Client: The target is an SDR family NAD(P)-dependent oxidoreductase from Streptomyces, possibly one domain of it: MPLSAYDLTGRAAFVTGAASGIGRASALLLAEAGATVHCADRDETGLRRTYDLIADAGGSSRSHPLDVTDRGQVRAAVGAAGPLDVLVAAAGIMHTSSVLETADEDLDRVLAANFKGVLYACQEVARSLTARSAPGSLITMASGAVDSASAGRHRD

The starting nanobody, numbered sequentially like the target, is: QVQLVESGGGPVEAGGSLRLSCAASGRIFRDAIMAWFRQAPGKEREFLSVLDGINGYTSIADSVKGRFTMSRDPAKITVYLQMNGLKPEDTAVYYCAADRFGWYPDLADPSSYNDWGQGTQVTVSS

Co-folded model of the target and the binder:
């Protein structure tokens, strides 16, 4: 049962990492609350899945295939989305089964997504809110594997 | 299925104006992304303009900026292309396209659109 205090009808949200996991779950909940959800991820197949889930539930969404480590792509997508009220930055989830044996280049890409992706999304959405003198919520996510980076096998 | 029907084309003198319409039928949601393209003889389809029905986002190609304007009837799934200051090089078949899946990158790329109209001919005499 949606909480009455969380009616987001007429609001817009931008969700990175929306093709799976916590990002997808966040997009679905925001759409259930009545928001138009802009879903961003590099995984086009996963984005299509998230779009279909929202549409089947009667919600509204748009899909933005993009690389969150590319500021230009993030800026263009946030600009195209128009006024935004909520950001959920959930991109950059690790490949838990191969973290210890990941090549340095793959590890660098995961770390870039965790840092640049969150930073760029926050900056671009904050610019939009400031230009409108509007309140908004910026929510950042981390996986359990990132939180327990010593050697845990926690996934998601 | 979705059907898109363009109308309003025809002959026009250089410097003149035309307003093209694109009416959608079938299971198109109000929130579709709608676009105009044109194809001159022997050329590839050229992006002209796009409008997102949800947030009002719009973009127009540099080649026609200042002369062409895209708009939508808020009560209908109908989009318009107002074309002013027409030139002979604007002679082409004009197409309406729709994307119901909401993909934002490459909205200028014809491959981003799933549904297309039959086209309407615009002929600009010198």
């Amino acid at each position: 049962m949606p909480l009455s205090a969380y009616d987001l009808t007429g609001r817009a949200a931008f969700v990175t990492g929306a093709a799976s996991g916590i990002g997808r779950a966040s997009a679905l909940l925001l759409a259930e609350a009545g928001a138009t959800v802009h879903c961003a991820d590099r995984d086009e197949t996963g984005l299509r899945r998230t779009y279909d889930l929202i549409a089947d539930a009667g919600g509204s969404s748009r899909s933005h295939p993009l690389d969150v480590t590319d500021r230009g792509q993030v800026r263009a997508a946030v600009g195209a989305a128009g006024p935004l009220d909520v950001l959920v930055a959930a991109a950059g989830i690790m490949h838990t089964s191969s973290v210890l044996e990941t090549a340095d280049e793959d590890l660098d890409r995961v770390l870039a997504a965790n840092f640049k992706g969150v930073l760029y999304a926050c900056q671009e959405v904050a610019r939009s809110l400031t230009a409108r003198s509007a309140p908004g919520s910026l929510i950042t996510m981390a996986s359990g594997a990132v939180d327990s980076a010593s050697a845990g096998r926690h996934r998601d | 299925q979705v059907q898109l029907v363009e109308s309003g084309g025809g002959p026009v003198e250089a410097g003149g104006s035309l307003r093209l319409s694109c009416a959608a039928s079938g299971r198109i949601f109000r929130d579709a992304i709608m676009a105009w393209f044109r194809q001159a003889p022997g050329k590839e389809r050229e992006f002209l303009s796009v409008l997102d029905g949800i947030n009002g986002y719009t973009s127009i190609a540099d080649s026609v900026k200042g002369r062409f304007t895209m708009s939508r009837d808020p009560a209908k799934i109908t989009v318009y292309l107002q074309m002013n200051g027409l030139k002979p090089e604007d002679t082409a078949v004009y197409y309406c396209a729709a994307d119901r899946f909401g993909w934002y990158p490459d909205l200028a790329d014809p491959s981003s659109y799933n549904d297309w109209g039959q086209g309407t001919q615009v002929t600009v005499s010198s």

Consultant: All structures and outcomes here are computed rather than measured, so real binding may differ.

Client: What happens with I to R at position 54 and F to N at position 101?

Consultant: This variant ranks lower than the start. The binder's I54, in CDR2, rests against target T36 and R62, while F101, in CDR3, lies against target R48 and Y51. The variant has no reliable predicted placement. An arginine beside target R62 could be repelled, but either mutation may be responsible.

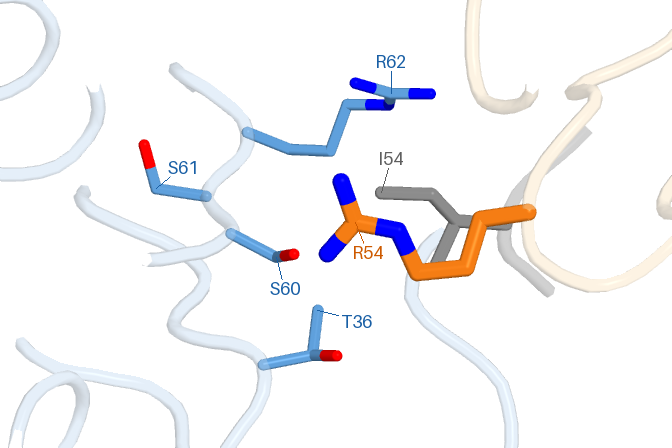
I to R at position 54, overlaid on the earlier pose near target T36, S60, S61 and R62, with the old side chain gray, the new one orange and target residues blue. Here and below, any dashes link polar atoms that lie close in one sampled model; some don't hold up in repeat predictions, and the text doesn't count them.

Client: How about I to L at position 54 with F to S at position 101?

Consultant: Predicted affinity increases, making this the running best. L54 keeps the contacts with target T36 and R62 and also reaches S60, so leucine's shape may suit this patch. S101 gives up target R48 and only grazes Y51. The aromatic ring seems dispensable, though neither mutation can take the credit alone.

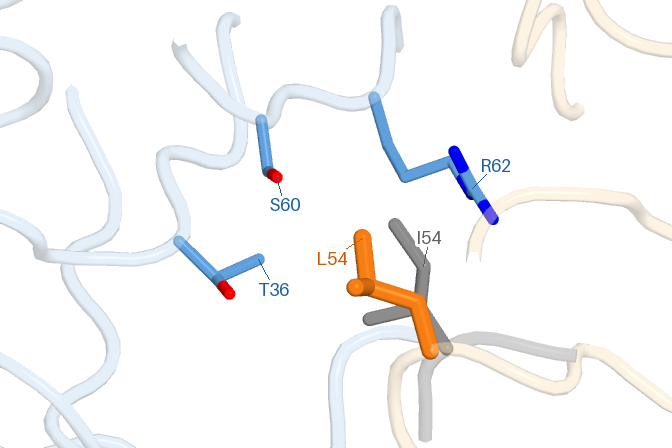
I to L at position 54, with target T36, S60 and R62.

Client: And Y to M at position 57 with Y to Q at position 104?

Consultant: The pair is predicted to bind much worse than the running best. The binder's Y57, in CDR2, touches target A80. Its Y104, in CDR3, nestles against target R62, H64 and A80 and shares a backbone hydrogen bond with S63. The variant's position on the target is uncertain, perhaps because flexible side chains cannot replace the broad surface of one or both rings.

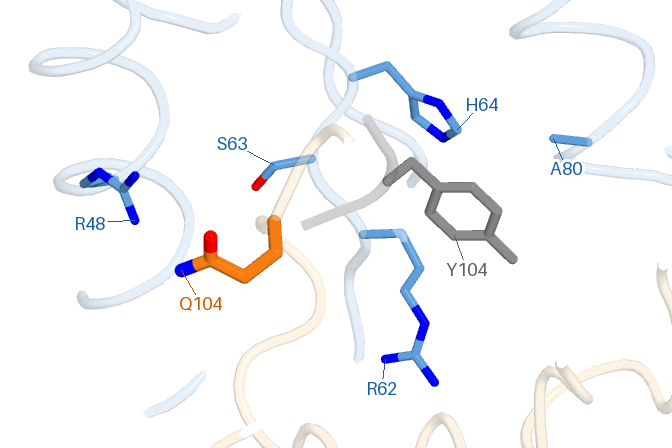
Y to Q at position 104, overlaid on the earlier pose near target R48, R62, S63, H64 and A80.

Client: What about G to P at position 53 and W to S at position 103?

Consultant: That ranks higher, and both mutations join the running best. The binder's G53 has no consistent target contact, whereas P53 brushes R62. W103 covers target E44, L47, R48, S63 and P65, while S103 only skims S63 and P65. Contacts alone do not explain the gain. Proline may stiffen CDR2, or losing the bulky ring may let CDR3 settle.

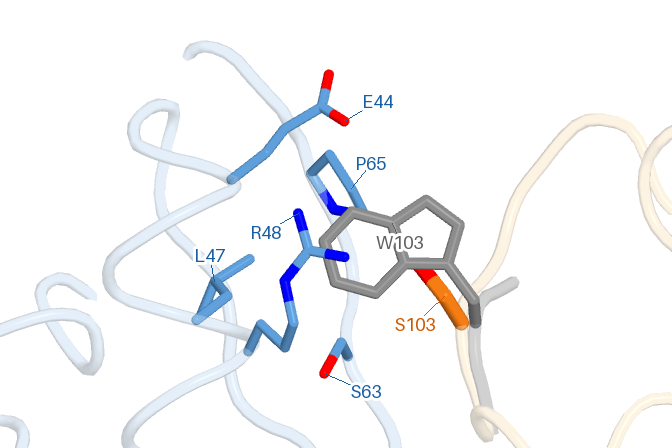
W to S at position 103, with target E44, L47, R48, S63 and P65.

Client: What does L to S at position 54 do alone?

Consultant: Predicted affinity decreases sharply. The binder's L54 lies across target T36, S60 and R62, and with serine no dependable complex emerges. A small polar side chain probably cannot cover that patch as leucine does.

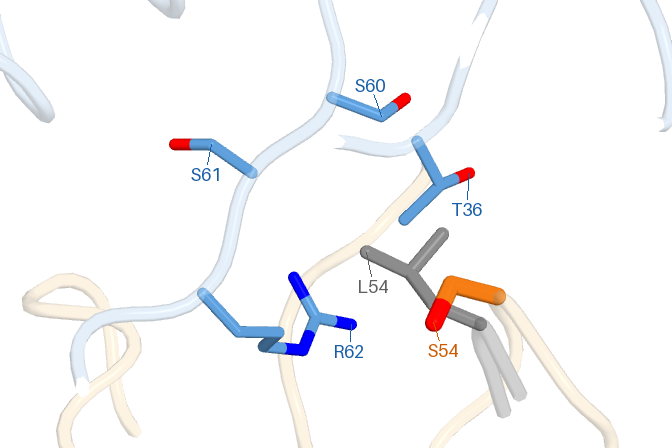
L to S at position 54, with target T36, S60, S61 and R62.

Client: Suppose we take L to M at position 54 and G to F at position 102.

Consultant: The variant ranks far lower, with no trustworthy binding arrangement. Methionine keeps the binder's position 54 hydrophobic but lacks leucine's branch for meeting target T36, S60 and R62. Its G102, in CDR3, makes a backbone hydrogen bond with the target's strand at S63, where a ring might be awkward. The two effects cannot be separated.

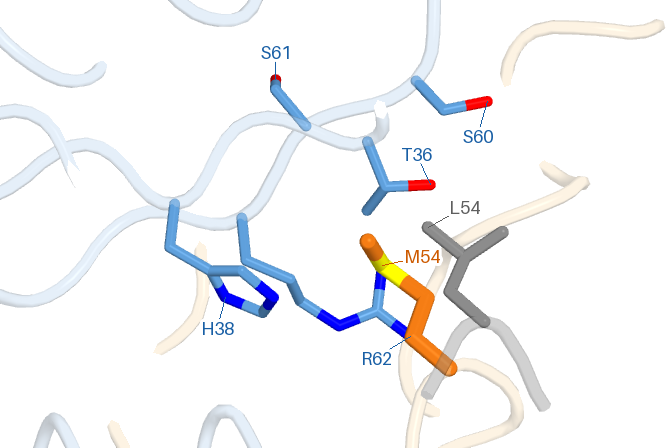
L to M at position 54, with target T36, H38, S60, S61 and R62.

Client: How does P to K at position 105 fare?

Consultant: It is predicted to bind much better and becomes the running best. The binder's P105, in CDR3, has only a glancing contact with target P65. Lysine lies against both P65 and E44 and forms a salt bridge with E44. Its long carbon chain and positive tip probably suit this pairing of a nonpolar ring and an acid. The gain comes even though binder N55 stops nestling against target A81.

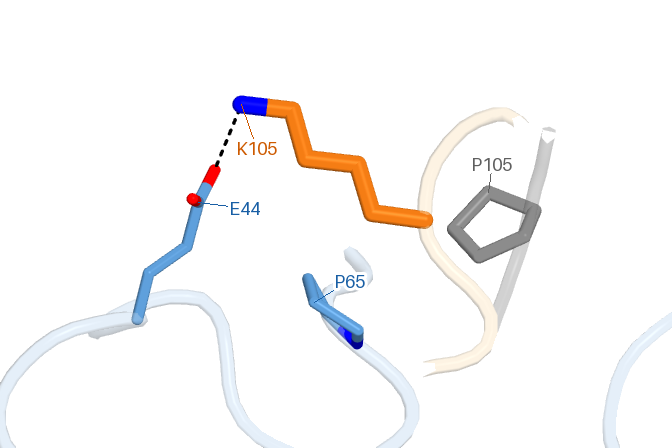
P to K at position 105, with target E44 and P65.

Client: What of N to R at position 55 with G to F at position 102?

Consultant: Together they rank far below the running best, and the binding geometry is unresolved. The binder's N55, in CDR2, hydrogen bonds to the backbone of target A80 and A81, a fit that the longer arginine might overshoot. F102 could again disturb the backbone pairing with target S63, but its role is not isolated.

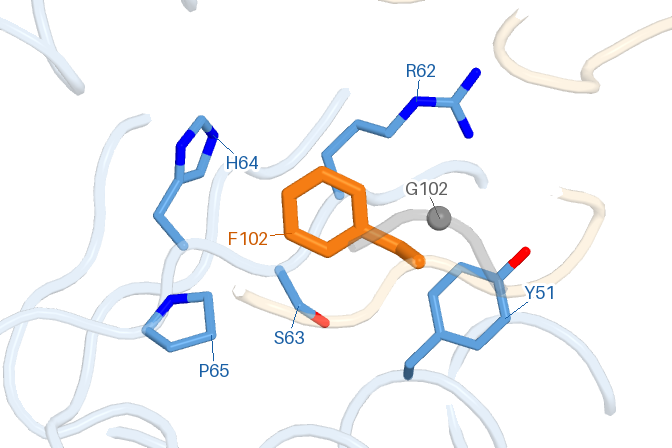
G to F at position 102, overlaid on the earlier pose near target Y51, R62, S63, H64 and P65.

Client: And R to S at position 100 with Y to D at position 104?

Consultant: There is a large decrease in predicted affinity, and no convincing placement. In the running best, CDR3's R100 only grazes target Y51, while Y104 engages R62, S63, H64 and A80. Replacing that ring with a short acid seems the likelier cause, though the mutation at 100 may contribute.

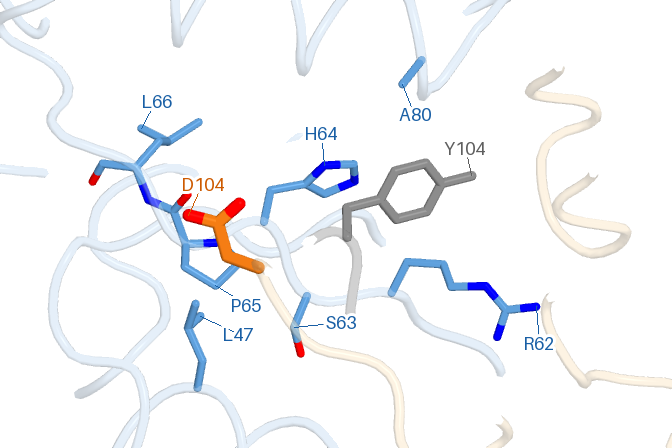
Y to D at position 104, overlaid on the earlier pose near target L47, R62, S63, H64, P65, L66 and A80.

Client: What happens with D to A at position 31 and R to N at position 100?

Consultant: This one ranks much lower. The binder's A31, in CDR1, keeps the backbone hydrogen bond that D31 makes to target R62. N100 even replaces a faint touch on target Y51 with a hydrogen bond involving backbone. These contacts do not account for the drop, although both mutations remove charges that might matter at longer range.

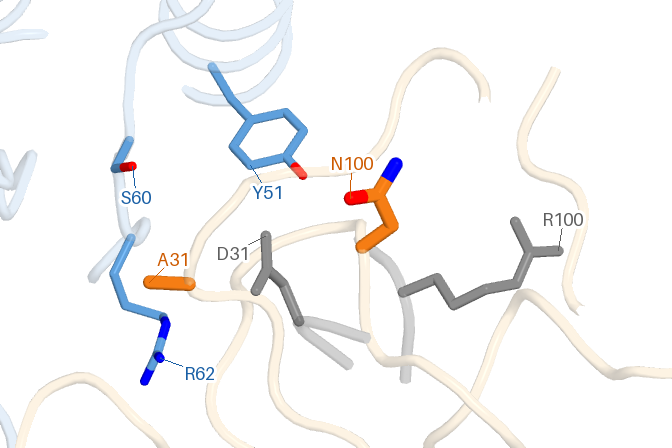
R to N at position 100 and D to A at position 31, with target Y51, S60 and R62.

Client: How about G to Y at position 102 and K to E at position 105?

Consultant: The variant is predicted to bind far worse. The binder's Y102 retains the backbone bond to target S63 and adds contact with Y51 and R62, but binder I33 loses R62 and L54 loses S60. E105 still meets target P65, yet puts a negative charge beside E44 in place of the salt bridge. Repulsion and displaced neighbors may both contribute.

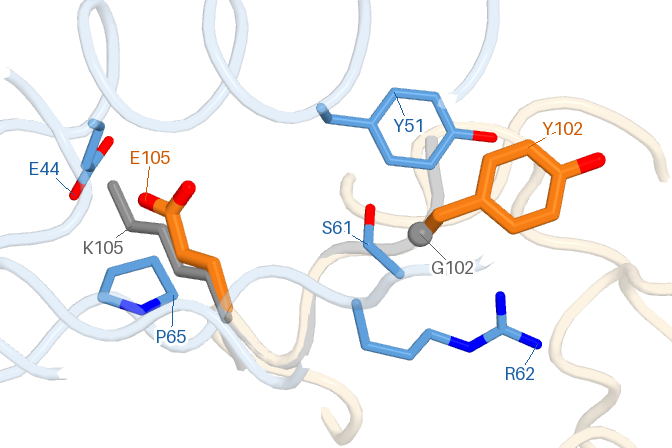
G to Y at position 102 and K to E at position 105, with target E44, Y51, S61, R62 and P65.

Client: What about L to F at position 54 with S to G at position 103?

Consultant: Predicted affinity decreases steeply, and the model cannot place the binder with confidence. Phenylalanine may be too broad for leucine's spot on target T36, S60 and R62. The binder's S103 only skims target S63 and P65, but glycine could loosen CDR3, so either mutation may be at fault.

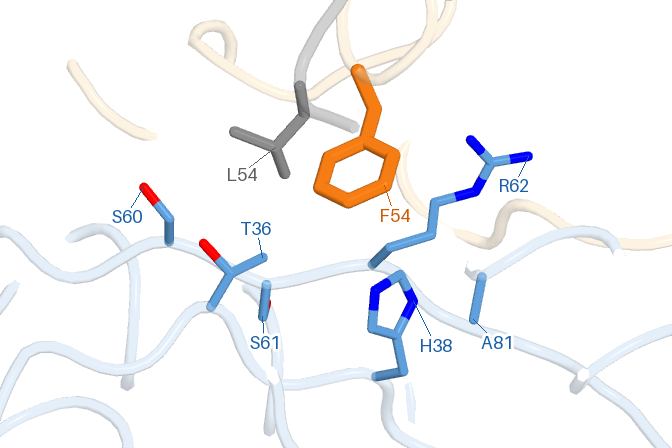
L to F at position 54, with target T36, H38, S60, S61, R62 and A81.

Client: And L to Y at position 54 by itself?

Consultant: It ranks far lower, again without a credible complex. Here the loss belongs to the binder's position 54 alone. Taken with the serine result, it suggests that the patch at target T36, S60 and R62 needs a particular size and shape, which a large ring does not match.

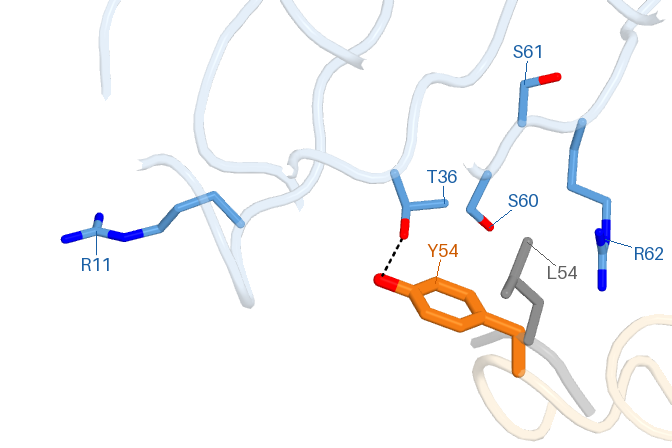
L to Y at position 54, with target R11, T36, S60, S61 and R62.

Client: What does D to K at position 109 do?

Consultant: Predicted affinity is essentially unchanged, and the running best keeps D109. Neither side chain at this CDR3 position makes lasting contact with the target, which probably explains why reversing the charge matters so little.

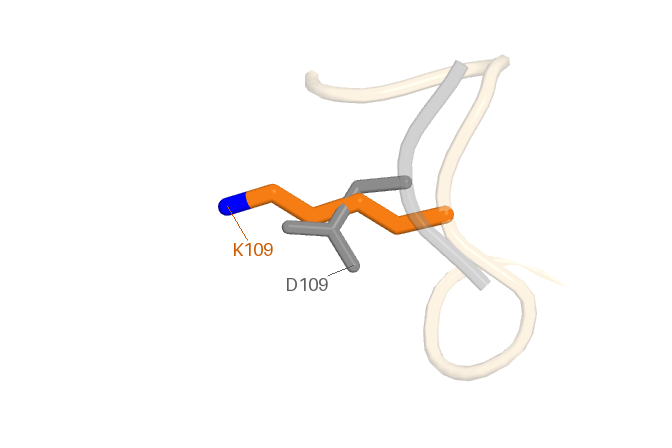
D to K at position 109, with no target residue close enough to be drawn.

Client: How do P to Q at position 53 and G to W at position 102 fare?

Consultant: They rank lower than the running best. The binder's Q53 loses proline's light touch on target R62. W102 keeps the backbone bond to target S63 and leans on Y51 and R62, but binder L54 loses S60 and K105 loses P65. As with tyrosine, the ring may gain contacts at its neighbors' expense, though losing proline could also matter.

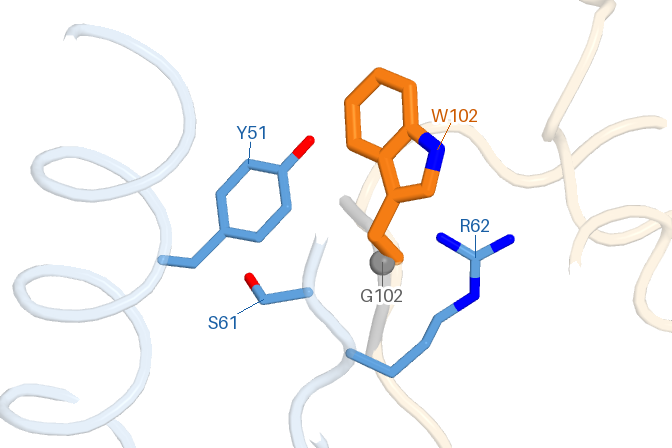
G to W at position 102, with target Y51, S61 and R62.

Client: Which design is best overall?

Consultant: The one carrying G to P at position 53, I to L at position 54, F to S at position 101, W to S at position 103 and P to K at position 105. It ranks far higher than the start and has a confidently predicted interface: QVQLVESGGGPVEAGGSLRLSCAASGRIFRDAIMAWFRQAPGKEREFLSVLDPLNGYTSIADSVKGRFTMSRDPAKITVYLQMNGLKPEDTAVYYCAADRSGSYKDLADPSSYNDWGQGTQVTVSS

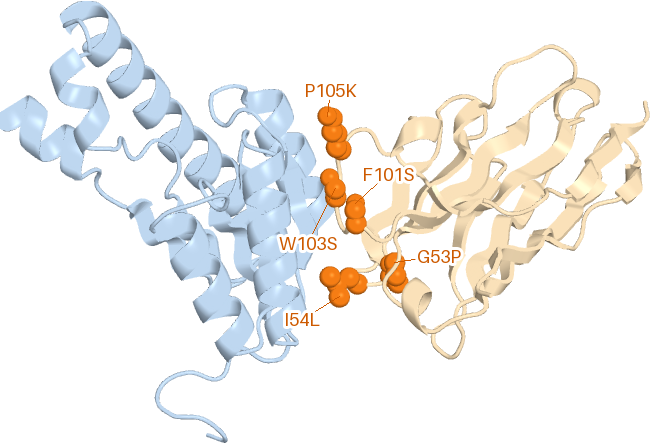
The final complex, with the target pale blue, the binder pale orange and side chains that differ from the start as orange spheres.

Client: So what does this target want from a binder?

Consultant: The predictions favor an interface built around the target's strand at R62 and S63. R62 takes a salt bridge from binder D52, a hydrogen bond from the backbone of D31, and nonpolar contact from I33, L54 and Y104. Binder G102 and Y104 pair with the backbone of S63, while N55 hydrogen bonds to the backbone of target A80 and A81, and Y57 rests on A80.

The clearest preferences are for a medium, branched hydrophobic side chain at binder position 54, such as leucine, and for lysine at 105, facing target E44 and P65. The predictions also support keeping glycine at 102 and tyrosine at 104, and they accommodate proline at 53 and serine at 101 and 103, though all that evidence comes from paired mutations.

They disfavor serine or tyrosine at 54 and, less certainly, rings at 102, an acid at 105 and replacing D31 and R100 together. More contact does not by itself mean better predicted binding here.